Researcher: The target is an Hpt domain-containing protein from Hyphomicrobiales: MSGPTSGSIHNRFRKRCRREHDWIDELINRNEPLSSDEEAELILRVHSLAGAGGTFGYPEISERALRTEQVMRETSCTGPESREAVEALLQALEAAAEE

The starting binder is a nanobody, numbered sequentially along its chain: QVQLQESGGGLVQAGGSLRLSCTASGRTSSIYAAGWFRQAPGKDREFVAAIMWSDGSTDNAGSVKGRFTISRDNAKNTVYLQMNSLKPEDTAVYYCAALVIINPDIELYDYYWGQGTQVTVSS

Computed backbone of the complex, before any changes:
């Protein structure tokens, strides 16, 4: 077996972090409004990151994803509070992906 | 909905061993991964170990590598943490976590965390 198998689960999660970062970043910064389906998927992906972050040992991702989900559900997916929360989440995702 | 119940915590002397159990009940047919994290008083929570349900692959935090082993019993919907060579620094509330598949095509899952079980390691 390879040495620390942290590479197996953590590598898989870090690749997901890159993929989710790029997907969210592109979605939030395009010049078109989000459809209802896109908003629902965004919230679900953020929700999933909160759980995975907590389970796989990325507490900053978990905390920022929880905050982002809360703000999106309470206000809107693209309002100023949600954009601020998304930017903080994107920073945590990028940091995890570059480890 | 899924409920997680931890057990097996307690008081143990340094150098001793404990085995924690976490049993999932409810809608448990699609568990994706499970794991353990811990939180000591006044500290942030800390990852301990995780296991992928499908192939049993595991990761451990560096601080517990070689001392703790995570394992699973799919038939019982139970994840275990075998804790050997315990140190006072391992004293914490240990929480079980589970991820349950919503949509595997895009890695969407729901999550559940247990209530915690206290582990106290005396010197």
């Amino acid at each position: 077996m390879s040495g620390p198998t942290s590479g197996s689960i953590h590598n898989r999660f870090r690749k997901r972090c890159r993929r989710e970062h790029d997907w969210i970043d592109e979605l939030i910064n395009r010049n078109e409004p989000l459809s209802s389906d896109e908003e629902a998927e965004l919230i679900l992906r953020v929700h999933s990151l909160a759980g995975a972050g907590g389970t796989f040992g990325y507490p900053e991702i978990s905390e920022r994803a929880l905050r982002t989900e809360q703000v999106m559900r309470e206000t809107s997916c693209t309002g100023p509070e949600s954009r601020e929360a998304v930017e903080a989440l994107l920073q945590a995702l990028e940091a995890a992906a570059e480890e | 909905q899924v409920q997680l119940q931890e057990s097996g915590g307690g008081l143990v002397q340094a150098g001793g061993s404990l085995r924690l159990s976490c049993t999932a009940s409810g809608r448990t047919s699609s568990i994706y991964a499970a794991g353990w994290f811990r939180q000591a008083p006044g500290k942030d929570r800390e990852f301990v170990a995780a296991i992928m349900w499908s192939d049993g692959s595991t990761d451990n935090a560096g601080s517990v590598k070689g001392r703790f082993t995570i394992s699973r019993d799919n038939a019982k919907n139970t994840v275990y943490l075998q804790m050997n060579s315990l140190k006072p620094e391992d004293t914490a509330v240990y929480y079980c976590a589970a991820l349950v598949i919503i949509n595997p095509d895009i890695e969407l899952y729901d999550y559940y965390w247990g209530q915690g079980t206290q582990v106290t390691v005396s010197s």

Where do they meet?

Modeller: On a mostly helical face of the target. The nanobody's CDR3 lies across target Arg16 and the stretch from Glu41 to Phe56, while CDR2 reaches Ile9 and His10. All structures and outcomes here are computed, with no experimental support. Each variant is compared with the template, the best design so far.

Researcher: What does Y111L do in CDR3?

Modeller: It is predicted to be strongly deleterious. Binder Tyr111 rests on target His47, Ala50 and Gly51, whereas the leucine variant finds no reliable placement. A broad ring probably covers this shallow surface better than a branched chain.

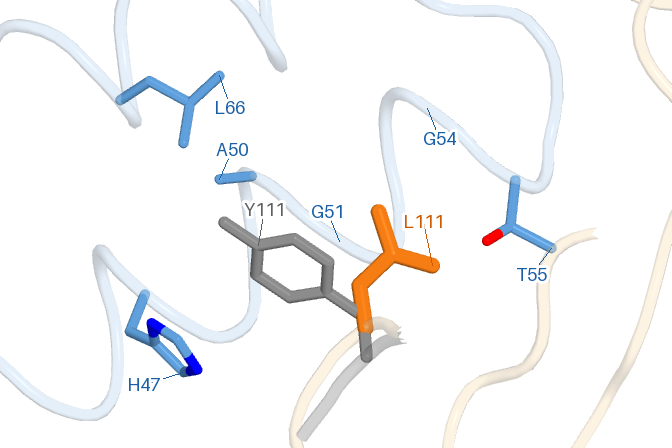
Y111L overlaid on the earlier pose near target His47, Ala50 and Gly51, with the old side chain gray, the new one orange and target residues blue. Only one of the repeated predictions is pictured each time, with dashes for its possible hydrogen bonds; the text counts only contacts that most of the models share.

Researcher: And L108I, in the same loop?

Modeller: The calculation favors it, and it becomes the template. Both side chains lie against target Leu44 and Arg45, but neighboring binder Glu107 gains a salt bridge to target Arg16. Isoleucine's branching near the backbone may settle the loop.

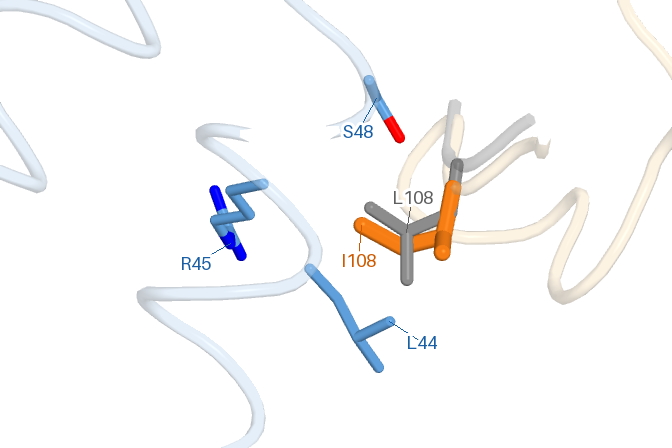
L108I beside target Leu44, Arg45 and Ser48.

Researcher: What about I106K?

Modeller: It gives a better predicted binder and is carried forward. Isoleucine only leans on target Glu41. Lysine keeps that contact and adds a salt bridge, so a positive charge seems to suit this acidic spot.

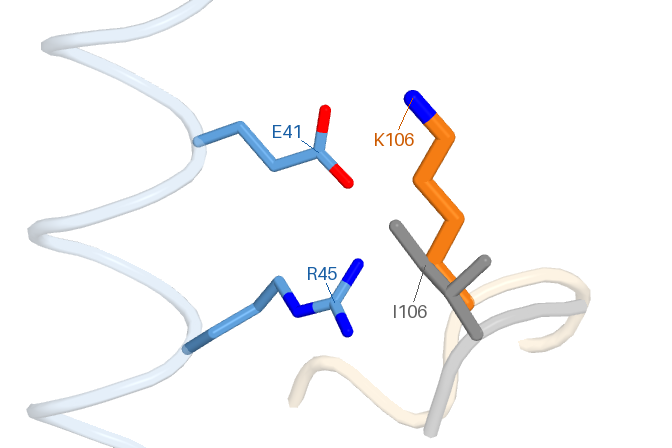
I106K beside target Glu41 and Arg45.

Researcher: How do S29F, A97P and Y109H fare together?

Modeller: The combination is predicted to be beneficial, and all three enter the template. Binder position 29, in CDR1, has no lasting target contact either way. In CDR3, Pro97 sits on target Thr55 as alanine does. His109 keeps tyrosine's hydrogen bonds to target Arg16 and Ser48 and its packing on Ser48 and Ala52, and also presses against Arg16. No single edit can take the credit.

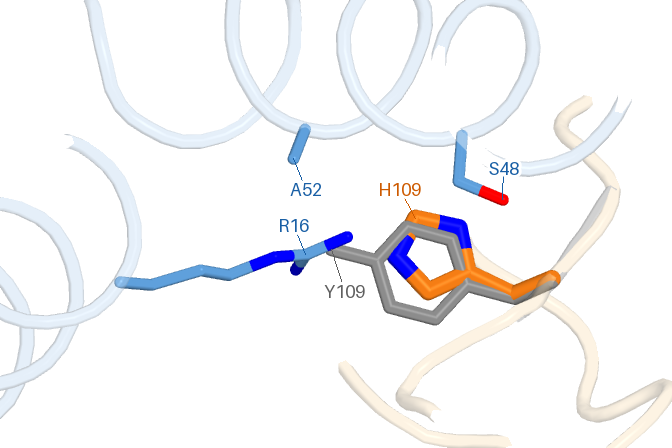
Y109H among target Arg16, Ser48 and Ala52.

Researcher: What happens with A34N in CDR1?

Modeller: It is strongly disfavored. Binder Ala34 only grazes target Thr55. Asparagine hydrogen-bonds to the backbone of target Gly51, but the nanobody sits differently, so satisfying the amide may come at the expense of the overall fit.

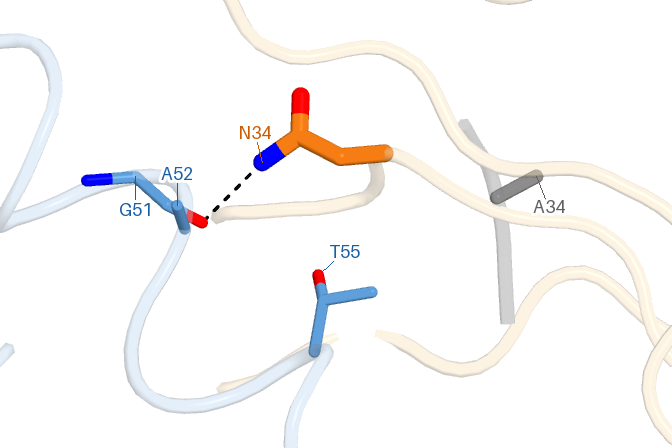
A34N near target Gly51, Ala52 and Thr55.

Researcher: Take Y32R, I108F and D110E together.

Modeller: That variant is a much poorer predicted binder. In CDR1, Tyr32 brushes target Arg12, Arg16 and Phe56, while arginine finds no stable partner. Phe108 keeps target Leu44 but trades Arg45 for His47, and Glu110 loses aspartate's hydrogen bond to His47. The salt bridge from binder Lys106 to Glu41 also goes. The loop seems displaced, though the cause isn't isolated.

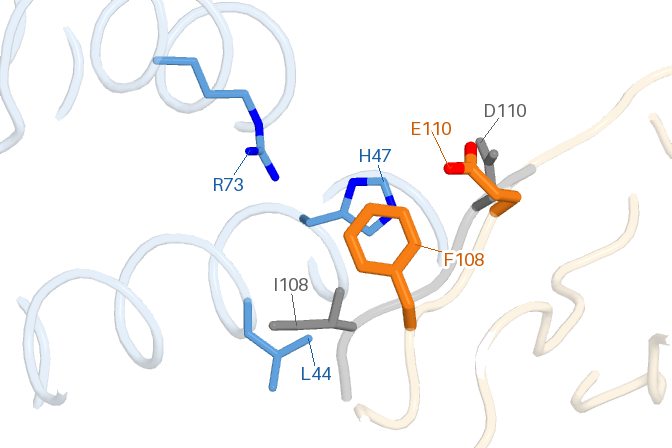
I108F and D110E near target Leu44, His47 and Arg73, with the old binder overlaid on the new pose.

Researcher: And K106V with D110E and Y111L?

Modeller: The calculation disfavors them heavily. Valine gives up the bridge to target Glu41 and only skims Arg45. Glu110 does hydrogen-bond to target His47 here, but Leu111 retains just Gly51, and binder His109 loses its packing. The losses at 106 and 111 fit the earlier single edits, leaving glutamate's role unclear.

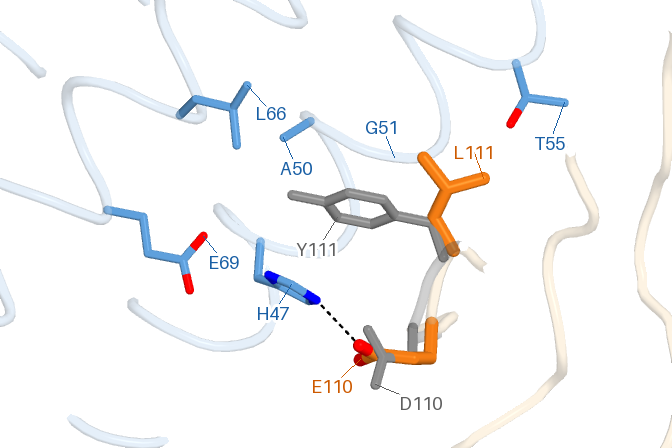
Y111L and D110E near target His47, Ala50 and Gly51.

Researcher: What does D110Y do alone?

Modeller: It is predicted to be deleterious. The hydrogen bond from binder Asp110 to target His47 gives way to glancing contact with Leu44 and His47. A new backbone bond from binder Tyr111 to His47 apparently doesn't replace the short acidic side chain.

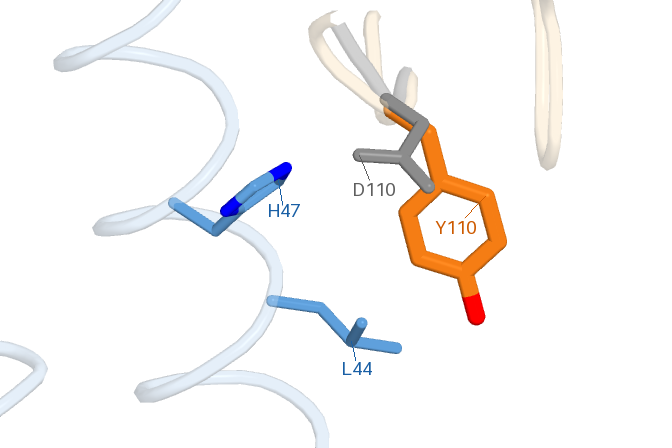
D110Y beside target Leu44 and His47.

Researcher: How about L99N in CDR3?

Modeller: The result is a poorer predicted binder. Binder Leu99 nestles against target Gly51, Ala52, Thr55 and Phe56. Asparagine instead hydrogen-bonds to Thr55 and the Gly51 backbone, which suggests this largely nonpolar patch rewards packing over polar bonds.

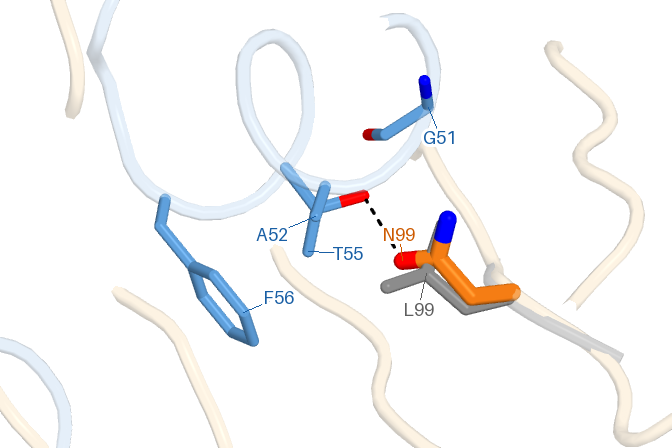
L99N among target Gly51, Ala52, Thr55 and Phe56.

Researcher: And L99R?

Modeller: Arginine is strongly disfavored. Where leucine fits the nonpolar patch, this variant has no dependable pose. A long, charged side chain is probably hard to bury there.

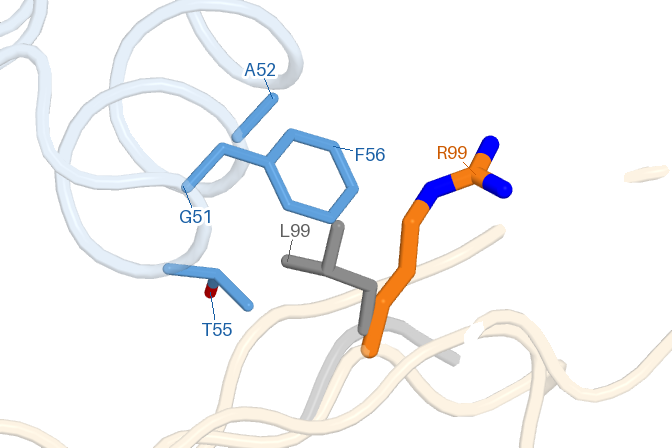
L99R overlaid on the earlier pose at target Gly51, Ala52, Thr55 and Phe56.

Researcher: What comes of P97K?

Modeller: It is predicted to be neutral, so proline stays. Lysine replaces simple packing on target Thr55 with hydrogen bonds to Thr55 and the Gly51 backbone. Meanwhile binder Phe47 and Ala50 lose contact with target Phe56, and binder Tyr32 gains it. These changes may roughly cancel.

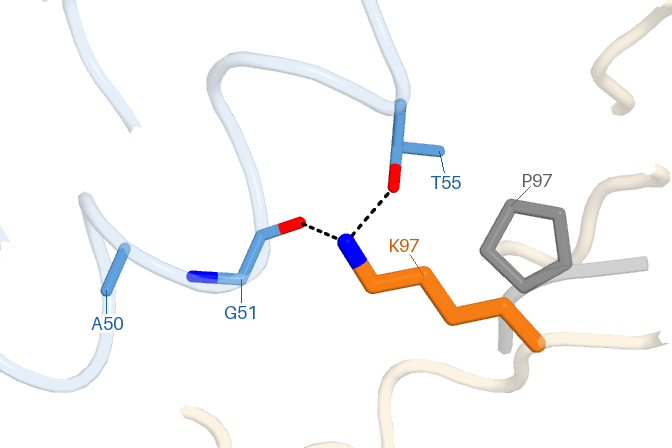
P97K near target Ala50, Gly51 and Thr55.

Researcher: Consider P97A, I108L and Y111R together.

Modeller: They make a far poorer predicted binder. Two restore starting residues: Ala97 scarcely reaches target Thr55, and Leu108 still meets Leu44 and Arg45. Arg111 keeps Gly51 but loses tyrosine's contacts with His47 and Ala50. Losing the ring is a plausible cause, although the reversions may contribute.

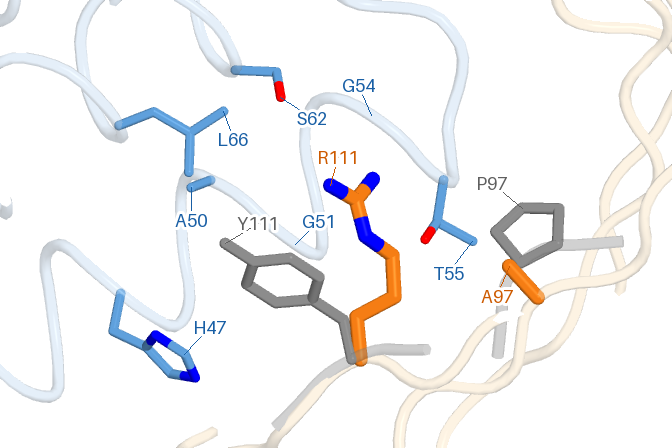
Y111R and P97A near target His47, Ala50, Gly51 and Thr55.

Researcher: What about A34L?

Modeller: Its predicted effect is neutral, and the template keeps alanine. The faint touch on target Thr55 disappears, and leucine makes no consistent target contact. Since it is tolerated, asparagine's penalty here probably reflects polarity more than size.

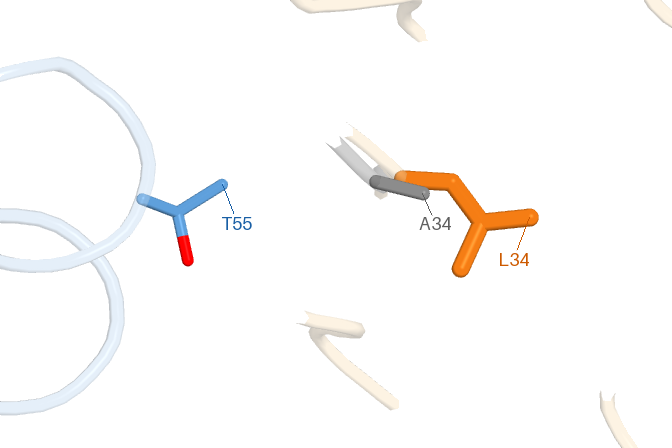
A34L near target Thr55.

Researcher: And L99A?

Modeller: It is predicted to be severely deleterious. Alanine no longer holds any of leucine's partners, and binder His109 lets go of target Arg16. Being nonpolar is apparently not enough: the side chain must also fill the space.

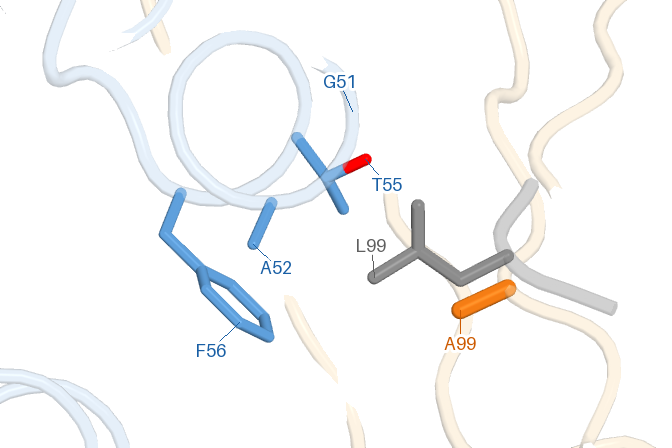
L99A facing target Gly51, Ala52, Thr55 and Phe56.

Researcher: How does P97Y fare?

Modeller: The calculation disfavors it by a wide margin. Tyrosine touches target Thr55 as proline does, but binder Ala33 and Phe47 come away from target Phe56. The rigid ring may act as a wedge, though P97K loses similar contacts without penalty, so contacts alone don't explain it.

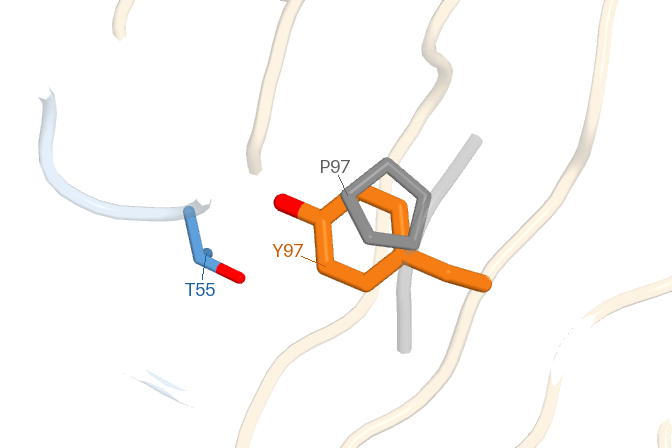
P97Y beside target Thr55.

Researcher: What of Y32L, L99F and I108L combined?

Modeller: This is a much poorer predicted binder, with no trustworthy pose from which to read new contacts. Phenylalanine might overfill Leu99's place beside target Thr55 and Phe56, but the other edits could share the blame.

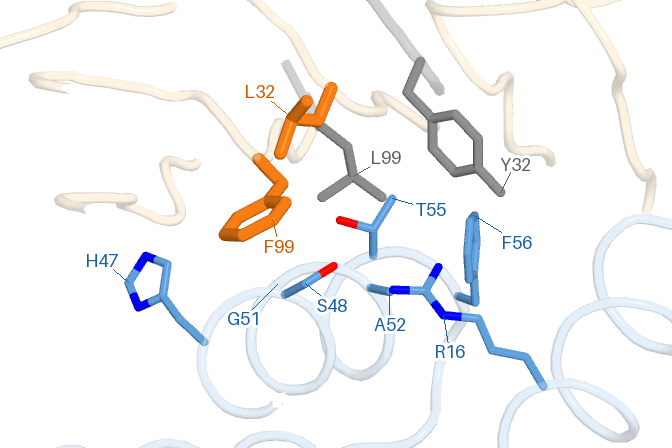
L99F and Y32L near target Arg16, Gly51, Ala52, Thr55 and Phe56.

Researcher: And Y32F with P97W and K106L?

Modeller: Together they are strongly disfavored. Phe32 only brushes target Arg12, and Trp97 reaches Phe56 as well as Thr55. Leu106 exchanges the Glu41 bridge for packing on Arg45 and a backbone bond to Arg19, while binder His109 loses target Arg16. Bulk at 97 and the missing charge are both suspects.

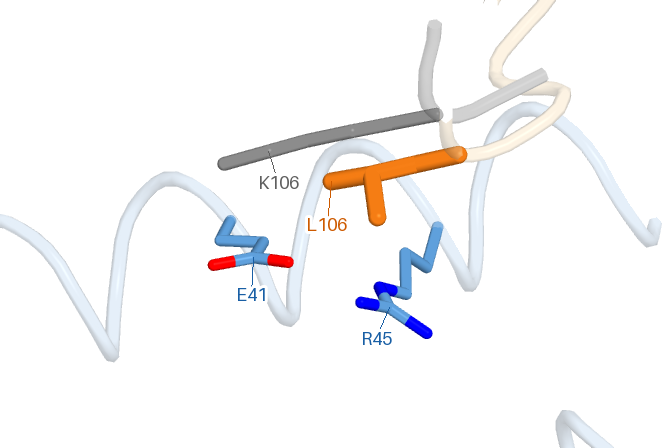
K106L near target Glu41 and Arg45.

Researcher: Which design comes out best overall?

Modeller: The template carrying S29F, A97P, I106K, L108I and Y109H. It is a far better predicted binder than the start, with a confidently modelled interface.

Its sequence is: QVQLQESGGGLVQAGGSLRLSCTASGRTFSIYAAGWFRQAPGKDREFVAAIMWSDGSTDNAGSVKGRFTISRDNAKNTVYLQMNSLKPEDTAVYYCPALVIINPDKEIHDYYWGQGTQVTVSS

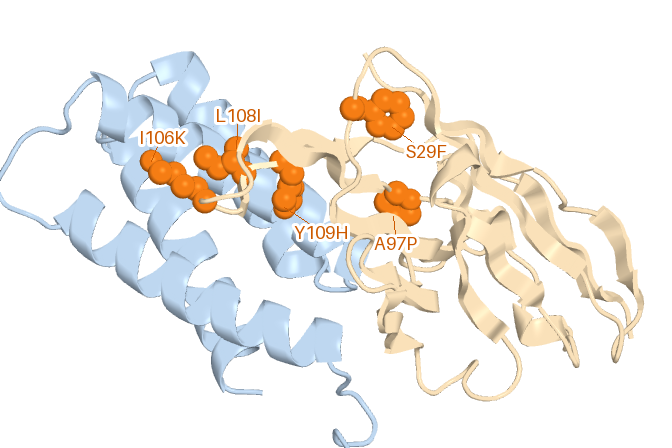
The final complex, with the target pale blue, the binder pale orange and side chains that differ from the start as orange spheres.

Researcher: So what does this target want from a binder?

Modeller: The predictions favor a medium-sized hydrophobe, Leu99, on the patch from target Gly51 to Phe56, and an aromatic ring, Tyr111, over target His47, Ala50 and Gly51. Around these they favor Lys106 opposite target Glu41, Ile108 on Leu44 and Arg45, and Asp110 bonding to His47.

Other contacts persist without being tested singly. Binder Glu107 pairs with target Arg16 and Arg19, His109 links Arg16 and Ser48, and Asp59 holds the backbone from Ser8 to His10. Binder Ala33, Phe47, Ala50 and Met52 surround target Phe56.

The calculations argue against tiny, polar or charged residues at binder position 99, losing the ring at 111, tyrosine at 97 or 110, and asparagine at 34. A new hydrogen bond is no guarantee of better predicted binding when it costs packing or shifts the pose.